The target is an archaeal KEOPS complex subunit, or possibly one domain of it.

Target sequence: MGSTEVEIIWNGPKSRAELLLSAIAPDDPESFSYEIVDLDETSRLIIKVISKNLNTIRSTIDDILVCLAAANTSLDVVEEK

Starting minibinder sequence: SPEDYLIEYLEYEEVDENGNPLPGRRLLLRARFPDGVTIRMVEEPDESPEEASREFIAFVRAYIRLSAELRAELQ

Co-folded model of the target and the binder:
Amino acid sequence: MGSTEVEIIWNGPKSRAELLLSAIAPDDPESFSYEIVDLDETSRLIIKVISKNLNTIRSTIDDILVCLAAANTSLDVVEEK
Amino acid sequence: SPEDYLIEYLEYEEVDENGNPLPGRRLLLRARFPDGVTIRMVEEPDESPEEASREFIAFVRAYIRLSAELRAELQ
């Protein structure tokens, strides 16, 4: 498959991973895939974008990063650190 | 500092089911941020490493800039 895959991975408490996912995952199906994986001591939010077109990947990843940064930064401020 | 991050640049080979190397090398670029976010990019073997690196750095810089701006506005 002649394509590029980009993953955005966040590790932390499951409740926060779920909040981040809800902030990132609008009702736009199949622009990207996402998953929260339970690990022994933490959780992992995984967001994947795969495309043959680098411009499509860039646009999609930029949108996701905007949402993730906004949500994650807001939670840091509210939660003190 | 909240904008500190670590970027890794790795080339690696994939192997088939018998452990034999597949042709080509893949480029893995990874940035880890203190807020827990990791951005990871994997390219196909025939991609230009220089172009892939520039794309990845652009993603990282966008994230750093946006995160800093949002924190300043929320104060």

All structures and binding changes here are computed predictions for each variant, not measurements.

## Variant 1: position 63

The first substitution is threonine in place of the binder's Tyr63, a helix residue that rests against the target's Leu65 and Ala69. Adding it should make predicted binding weaker than in the parent, meaning the best design so far, here the starting sequence. The variant cannot be placed reliably on the target, perhaps because threonine is too short to cover that nonpolar patch. The parent stays.

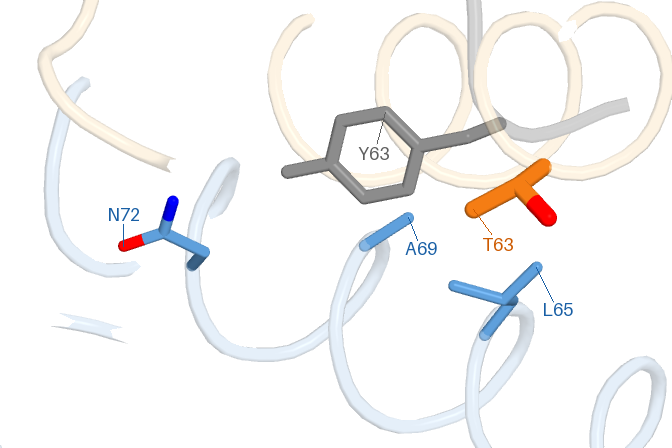
Threonine (orange) in place of Tyr63 (gray), laid onto the parent's pose, with target Leu65, Ala69 and Asn72 (blue). These views use one predicted model apiece and draw its polar contacts as dashes; the text follows the consensus of the predictions, so the two can differ.

## Variant 2: position 75

Gln75, the binder's last residue, has no steady partner on the target. Were the binder to take on histidine in its place, the expected result would be about the same binding. His75 does reach the target's Val77, but a contact from a chain end, which is often mobile, may be worth little. The parent keeps glutamine.

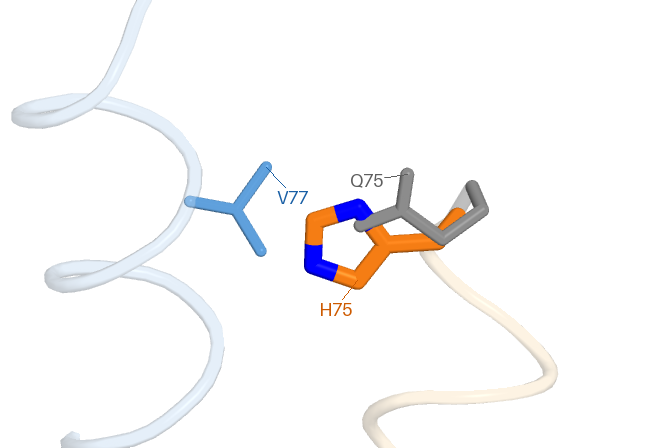
Histidine in place of Gln75, with target Val77.

## Variant 3: positions 43 and 63

The binder's Glu43 touches and hydrogen-bonds to the target's Thr4, while its Tyr63 covers target Leu65 and Ala69. Consider lysine in place of Glu43 and phenylalanine in place of Tyr63, which together are predicted to worsen binding. No dependable arrangement of the complex emerges. The charge reversal, the loss of tyrosine's hydroxyl or both could be responsible, and neither substitution is kept.

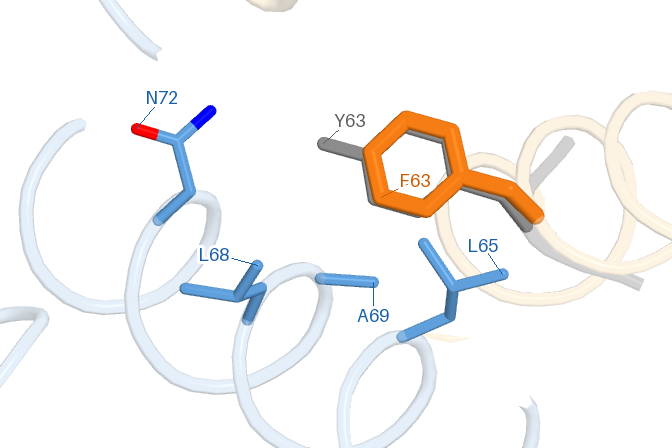
Phenylalanine in place of Tyr63, with target Leu65, Leu68, Ala69 and Asn72.

## Variant 4: position 44

Glu44 lies in a binder loop, against the target's Gly2 and Ser3. Putting proline in its place should make modelled binding tighter. Pro44 touches the same residues, so the contacts do not explain the gain. Proline's ring restricts the backbone, however, and may hold the loop in a shape that suits the target. This variant becomes the parent.

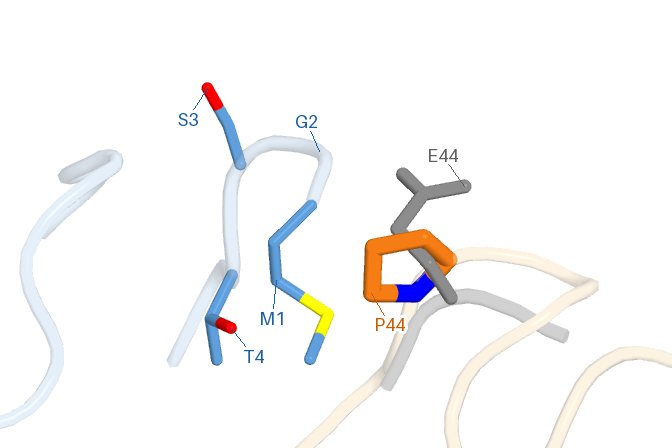
Proline in place of Glu44, with target Met1, Gly2, Ser3 and Thr4.

## Variant 5: positions 62 and 69

Next come arginine in place of Ala62 and threonine in place of Glu69, at binder helix positions that make no consistent target contact. Were the binder to take on both, the predicted result would be an improvement in binding. Arg62 forms a salt bridge, a pairing of opposite charges, with the target's Asp62, while Thr69 finds no partner. Arginine offers the more visible explanation, but the effects cannot be separated. Both are carried forward.

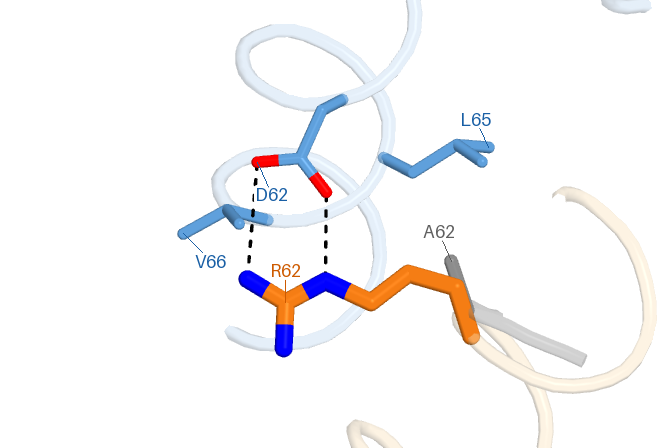
Arginine in place of the binder's Ala62, with target Asp62, Leu65 and Val66.

## Variant 6: position 39

Ile39 sits on the binder strand that pairs with a target strand, and its side chain meets the target's Leu65. Consider tyrosine in its place, which is computed to worsen binding sharply. The binder's position on the target becomes uncertain. A plausible reading is that the large ring cannot fit without disturbing the paired strands. Isoleucine stays.

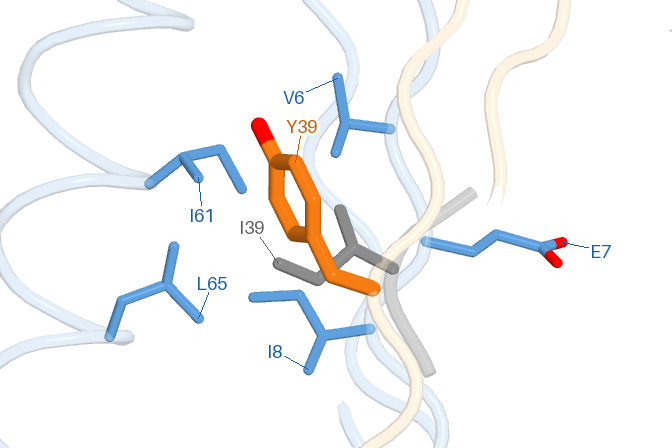
Tyrosine in place of Ile39, with target Val6, Glu7, Ile8, Ile61 and Leu65.

## Variant 7: positions 47 and 68

This variant has methionine in place of Glu47, in a binder loop, and proline in place of Ala68, in the binder's last helix. Neither original residue steadily touches the target. Adding the pair should make predicted binding tighter.

Met47 settles against the target's Leu54, and Pro68 just grazes target Thr73. Meanwhile, the binder's Leu70 loses contact with target Ala69, Ala70 and Thr73. The new nonpolar contact may outweigh that loss, or proline may usefully reposition the helix. Both substitutions enter the parent.

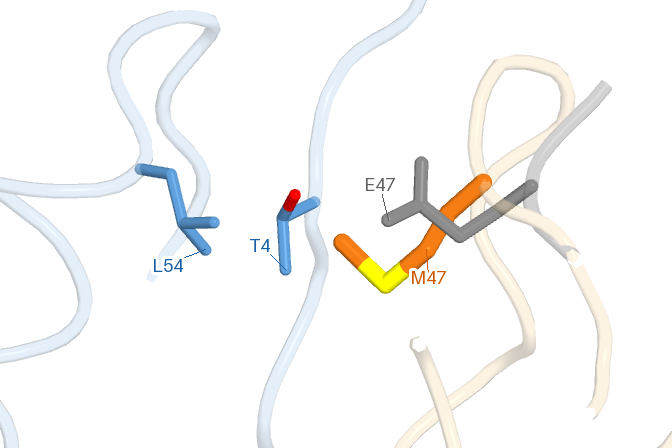
Methionine in place of Glu47, with target Thr4 and Leu54.

## Variant 8: position 62

The parent's Arg62 pairs with the target's Asp62. Were the binder to take on leucine in its place, little change in binding would be expected. Leu62 lies against target Asp62 and Leu65, and the latter gains contact with the binder's Phe59 while losing it with the binder's Leu66. The salt bridge therefore seems replaceable, perhaps because nonpolar contact compensates. Arginine remains.

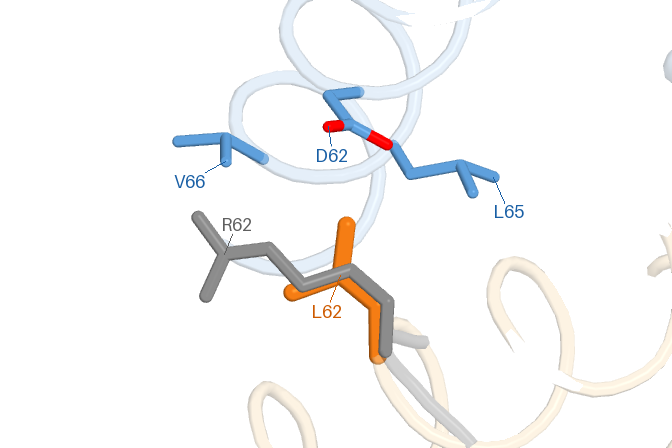
Leucine in place of the binder's Arg62, with target Asp62, Leu65 and Val66.

## Variant 9: position 63

In the current parent, Tyr63 spans the target's Leu65, Leu68 and Ala69. Consider leucine in its place, which is predicted to weaken binding greatly. No trustworthy docking arrangement results. Since leucine is hydrophobic too, that property alone appears insufficient, and the reach and flat face of the ring may matter. The parent keeps tyrosine.

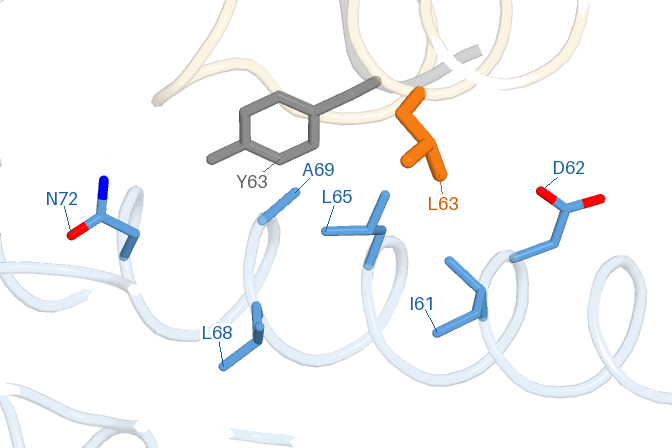
Leucine in place of Tyr63, with target residues including Leu65, Leu68, Ala69 and Asn72.

## Variant 10: position 36

Gly36, on the binder's pairing strand, shares a backbone hydrogen bond with the target's Asn11. Putting valine in its place should make computed binding much weaker. Val36 keeps that bond and even leans on Asn11, but the binder's Asp35 loses its backbone hydrogen bond to target Trp10, and its Tyr63 loses target Leu68 and Ala69. Glycine permits backbone shapes that branched valine resists, so a local strain may spread across the interface. Glycine stays.

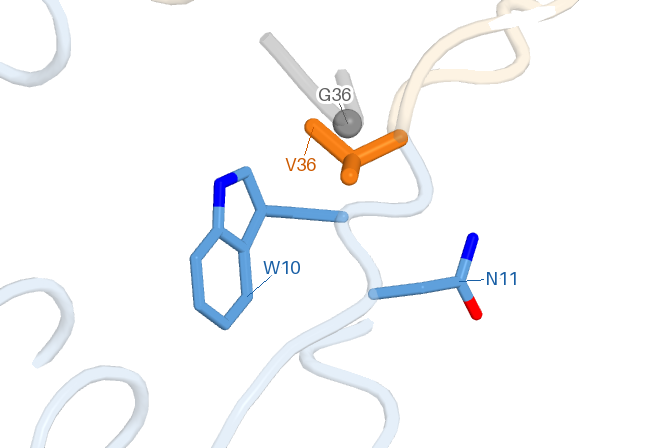
Valine in place of Gly36, with target Trp10 and Asn11.

## Variant 11: position 55

Glu55, on a binder helix, touches the target's Leu54 and forms a salt bridge with its Arg58. Were the binder to take on leucine here, the predicted result would be improved binding. Leu55 simply rests against Arg58. Arginine has a hydrocarbon stem as well as a charged tip, and covering that stem may be worth more than a salt bridge that competes with water. This variant becomes the parent.

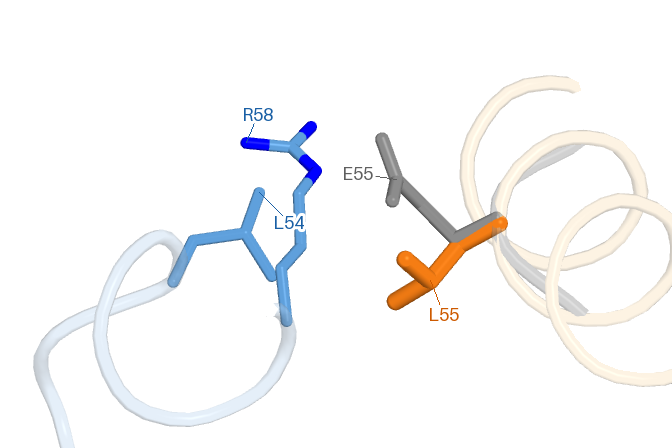
Leucine in place of Glu55, with target Leu54 and Arg58.

## Variant 12: positions 39 and 46

The binder's Ile39 meets target Leu65, and its loop residue Asp46 touches target Met1 and hydrogen-bonds to the backbone of target Gly2. Consider leucine in place of Ile39 and glutamate in place of Asp46, which together are expected to leave binding much as it is. Leu39 contacts the target's Ile8 instead, while Glu46 keeps Met1 but loses the hydrogen bond. Both preserve the side chain's chemical character, which probably explains the tolerance. Neither is kept.

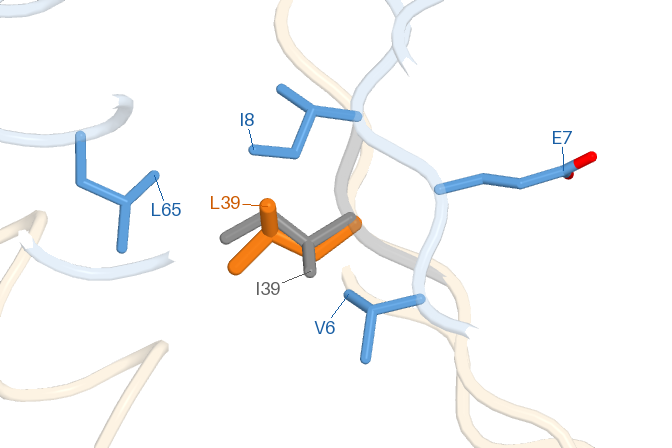
Leucine in place of Ile39, with target Val6, Glu7, Ile8 and Leu65.

## Variant 13: positions 40 and 47

Here the binder has histidine in place of Arg40 and leucine in place of Met47. Arg40 holds the target's Glu7 through a backbone hydrogen bond and a salt bridge, and touches its Ile9; Met47 meets target Leu54. Adding both should make predicted binding little different.

His40 retains only the backbone bond, Leu47 still reaches Leu54, and the binder's Pro45 picks up target Gly2. This suggests that backbone pairing matters more than charge at position 40, although opposing effects could cancel. The parent is unchanged.

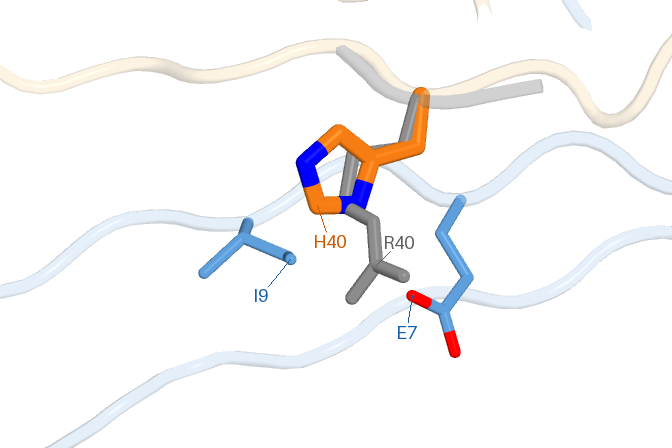
Histidine in place of Arg40, with target Glu7 and Ile9.

## Variant 14: position 63

The parent's Tyr63 still covers target Leu65, Leu68 and Ala69. Were the binder to take on valine in its place, the result would be a large predicted loss of binding. The complex has no well-defined geometry from which to read contacts. Like threonine, valine is short and branches near the backbone, so it probably underfills the patch and suits the helix poorly. Tyrosine stays.

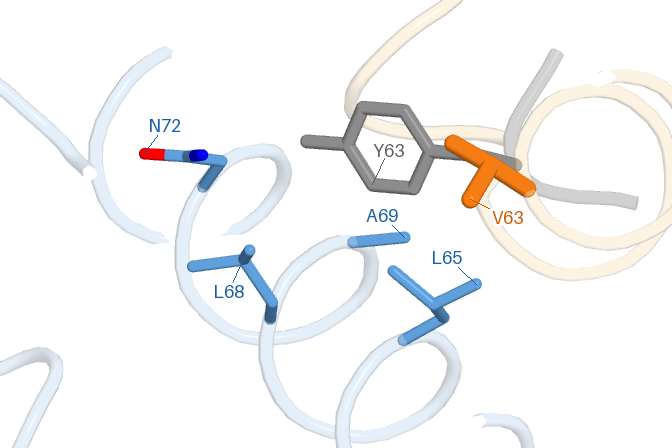
Valine in place of Tyr63, laid onto the parent's pose, with target Leu65, Leu68, Ala69 and Asn72.

## Variant 15: position 66

The binder's Leu66, a helical turn beyond Tyr63, lies against the target's Leu65 and Val66. Consider lysine in its place, which leaves modelled binding about level. Lys66 keeps only Val66, while the binder's Pro45 and Arg62 gain close contact with target Gly2 and Asp62, respectively. Lysine's stem may stand in for leucine while its charge stays in water. The parent keeps leucine.

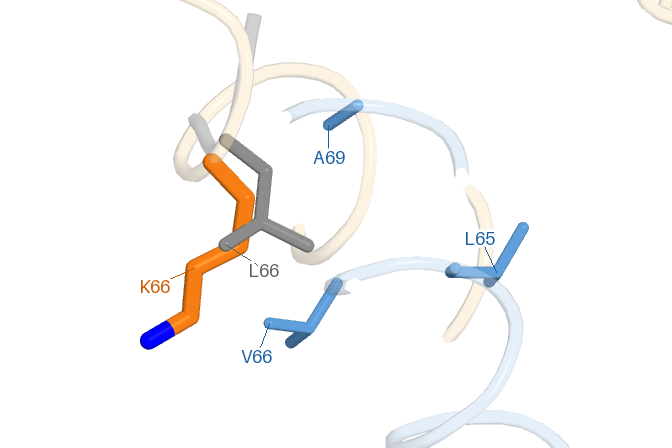
Lysine in place of the binder's Leu66, with target Leu65, Val66 and Ala69.

## Variant 16: position 66

Now tryptophan goes in place of the same Leu66, beside target Leu65 and Val66. Adding it should make little difference to predicted binding. Trp66 touches Val66, the binder's Pro45 and Phe59 gain target Gly2 and Leu65, respectively, and its Tyr63 hydrogen-bonds to target Asn72. Extra contacts need not bring a gain, and tolerance of both charge and bulk suggests a roomy position at the interface's edge. Leucine again remains.

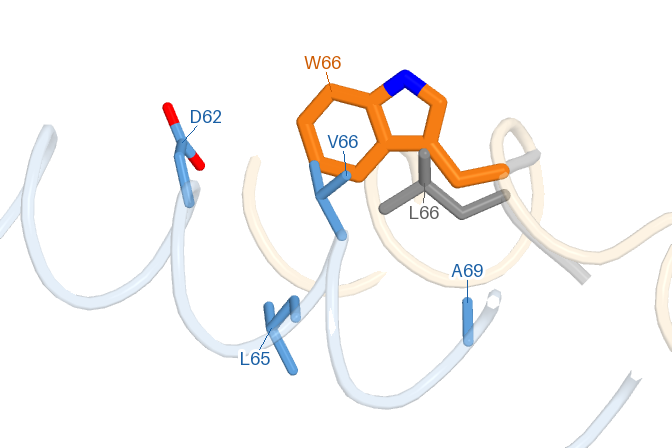
Tryptophan in place of the binder's Leu66, with target Asp62, Leu65, Val66 and Ala69.

## Variant 17: positions 38 and 39

On the binder's pairing strand, Thr38 shares a backbone hydrogen bond with target Ile9, and Ile39 meets target Leu65. Were the binder to take on glutamate in place of Thr38 and leucine in place of Ile39, essentially no change in binding would be predicted. Glu38 keeps the bond and also lies against Ile9, while Leu39 again switches to target Ile8. The preserved pairing likely explains the tolerance. Neither substitution is carried forward.

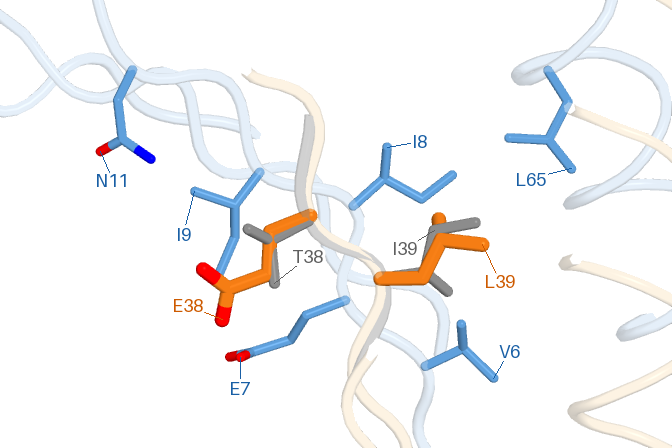
Glutamate in place of Thr38 and leucine in place of Ile39, with target residues including Ile8, Ile9 and Leu65.

## The design and its target

The best design overall is variant 11, which is predicted to bind far better than the start. It carries Pro44, Met47, Leu55, Arg62, Pro68 and Thr69.

Final sequence: SPEDYLIEYLEYEEVDENGNPLPGRRLLLRARFPDGVTIRMVEPPDMSPEEASRLFIAFVRRYIRLSPTLRAELQ

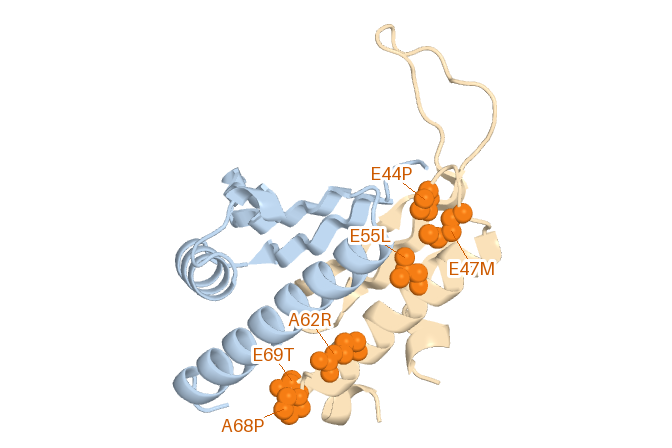
The final complex, with the target pale blue, the binder pale orange and side chains that differ from the start as orange spheres.

The predictions favor a binder that pairs with the target's strand and covers the helix beside it. The binder's Gly36, Thr38 and Arg40 make backbone hydrogen bonds to target Asn11, Ile9 and Glu7. Side chains at binder positions 38 and 40 appear to have some freedom, whereas 36 favors glycine over valine, and 39 favors a medium aliphatic residue, isoleucine or leucine.

Against the target helix, the clearest preference is for tyrosine at binder position 63, over target Leu65, Leu68 and Ala69; phenylalanine is never tested alone there. The binder's Phe59 covers target Ile57, Arg58 and Ile61, though no variant probes it. Binder position 55 favors leucine over glutamate, 62 accepts arginine or leucine, and 66 accepts leucine, lysine or tryptophan. In the binder's loop, the predictions favor proline at 44 and, less certainly, a nonpolar residue at 47 that reaches target Leu54.

The substitutions to avoid, on these predictions, are smaller nonaromatic residues at binder position 63, a bulky ring at 39 and a branched side chain at 36.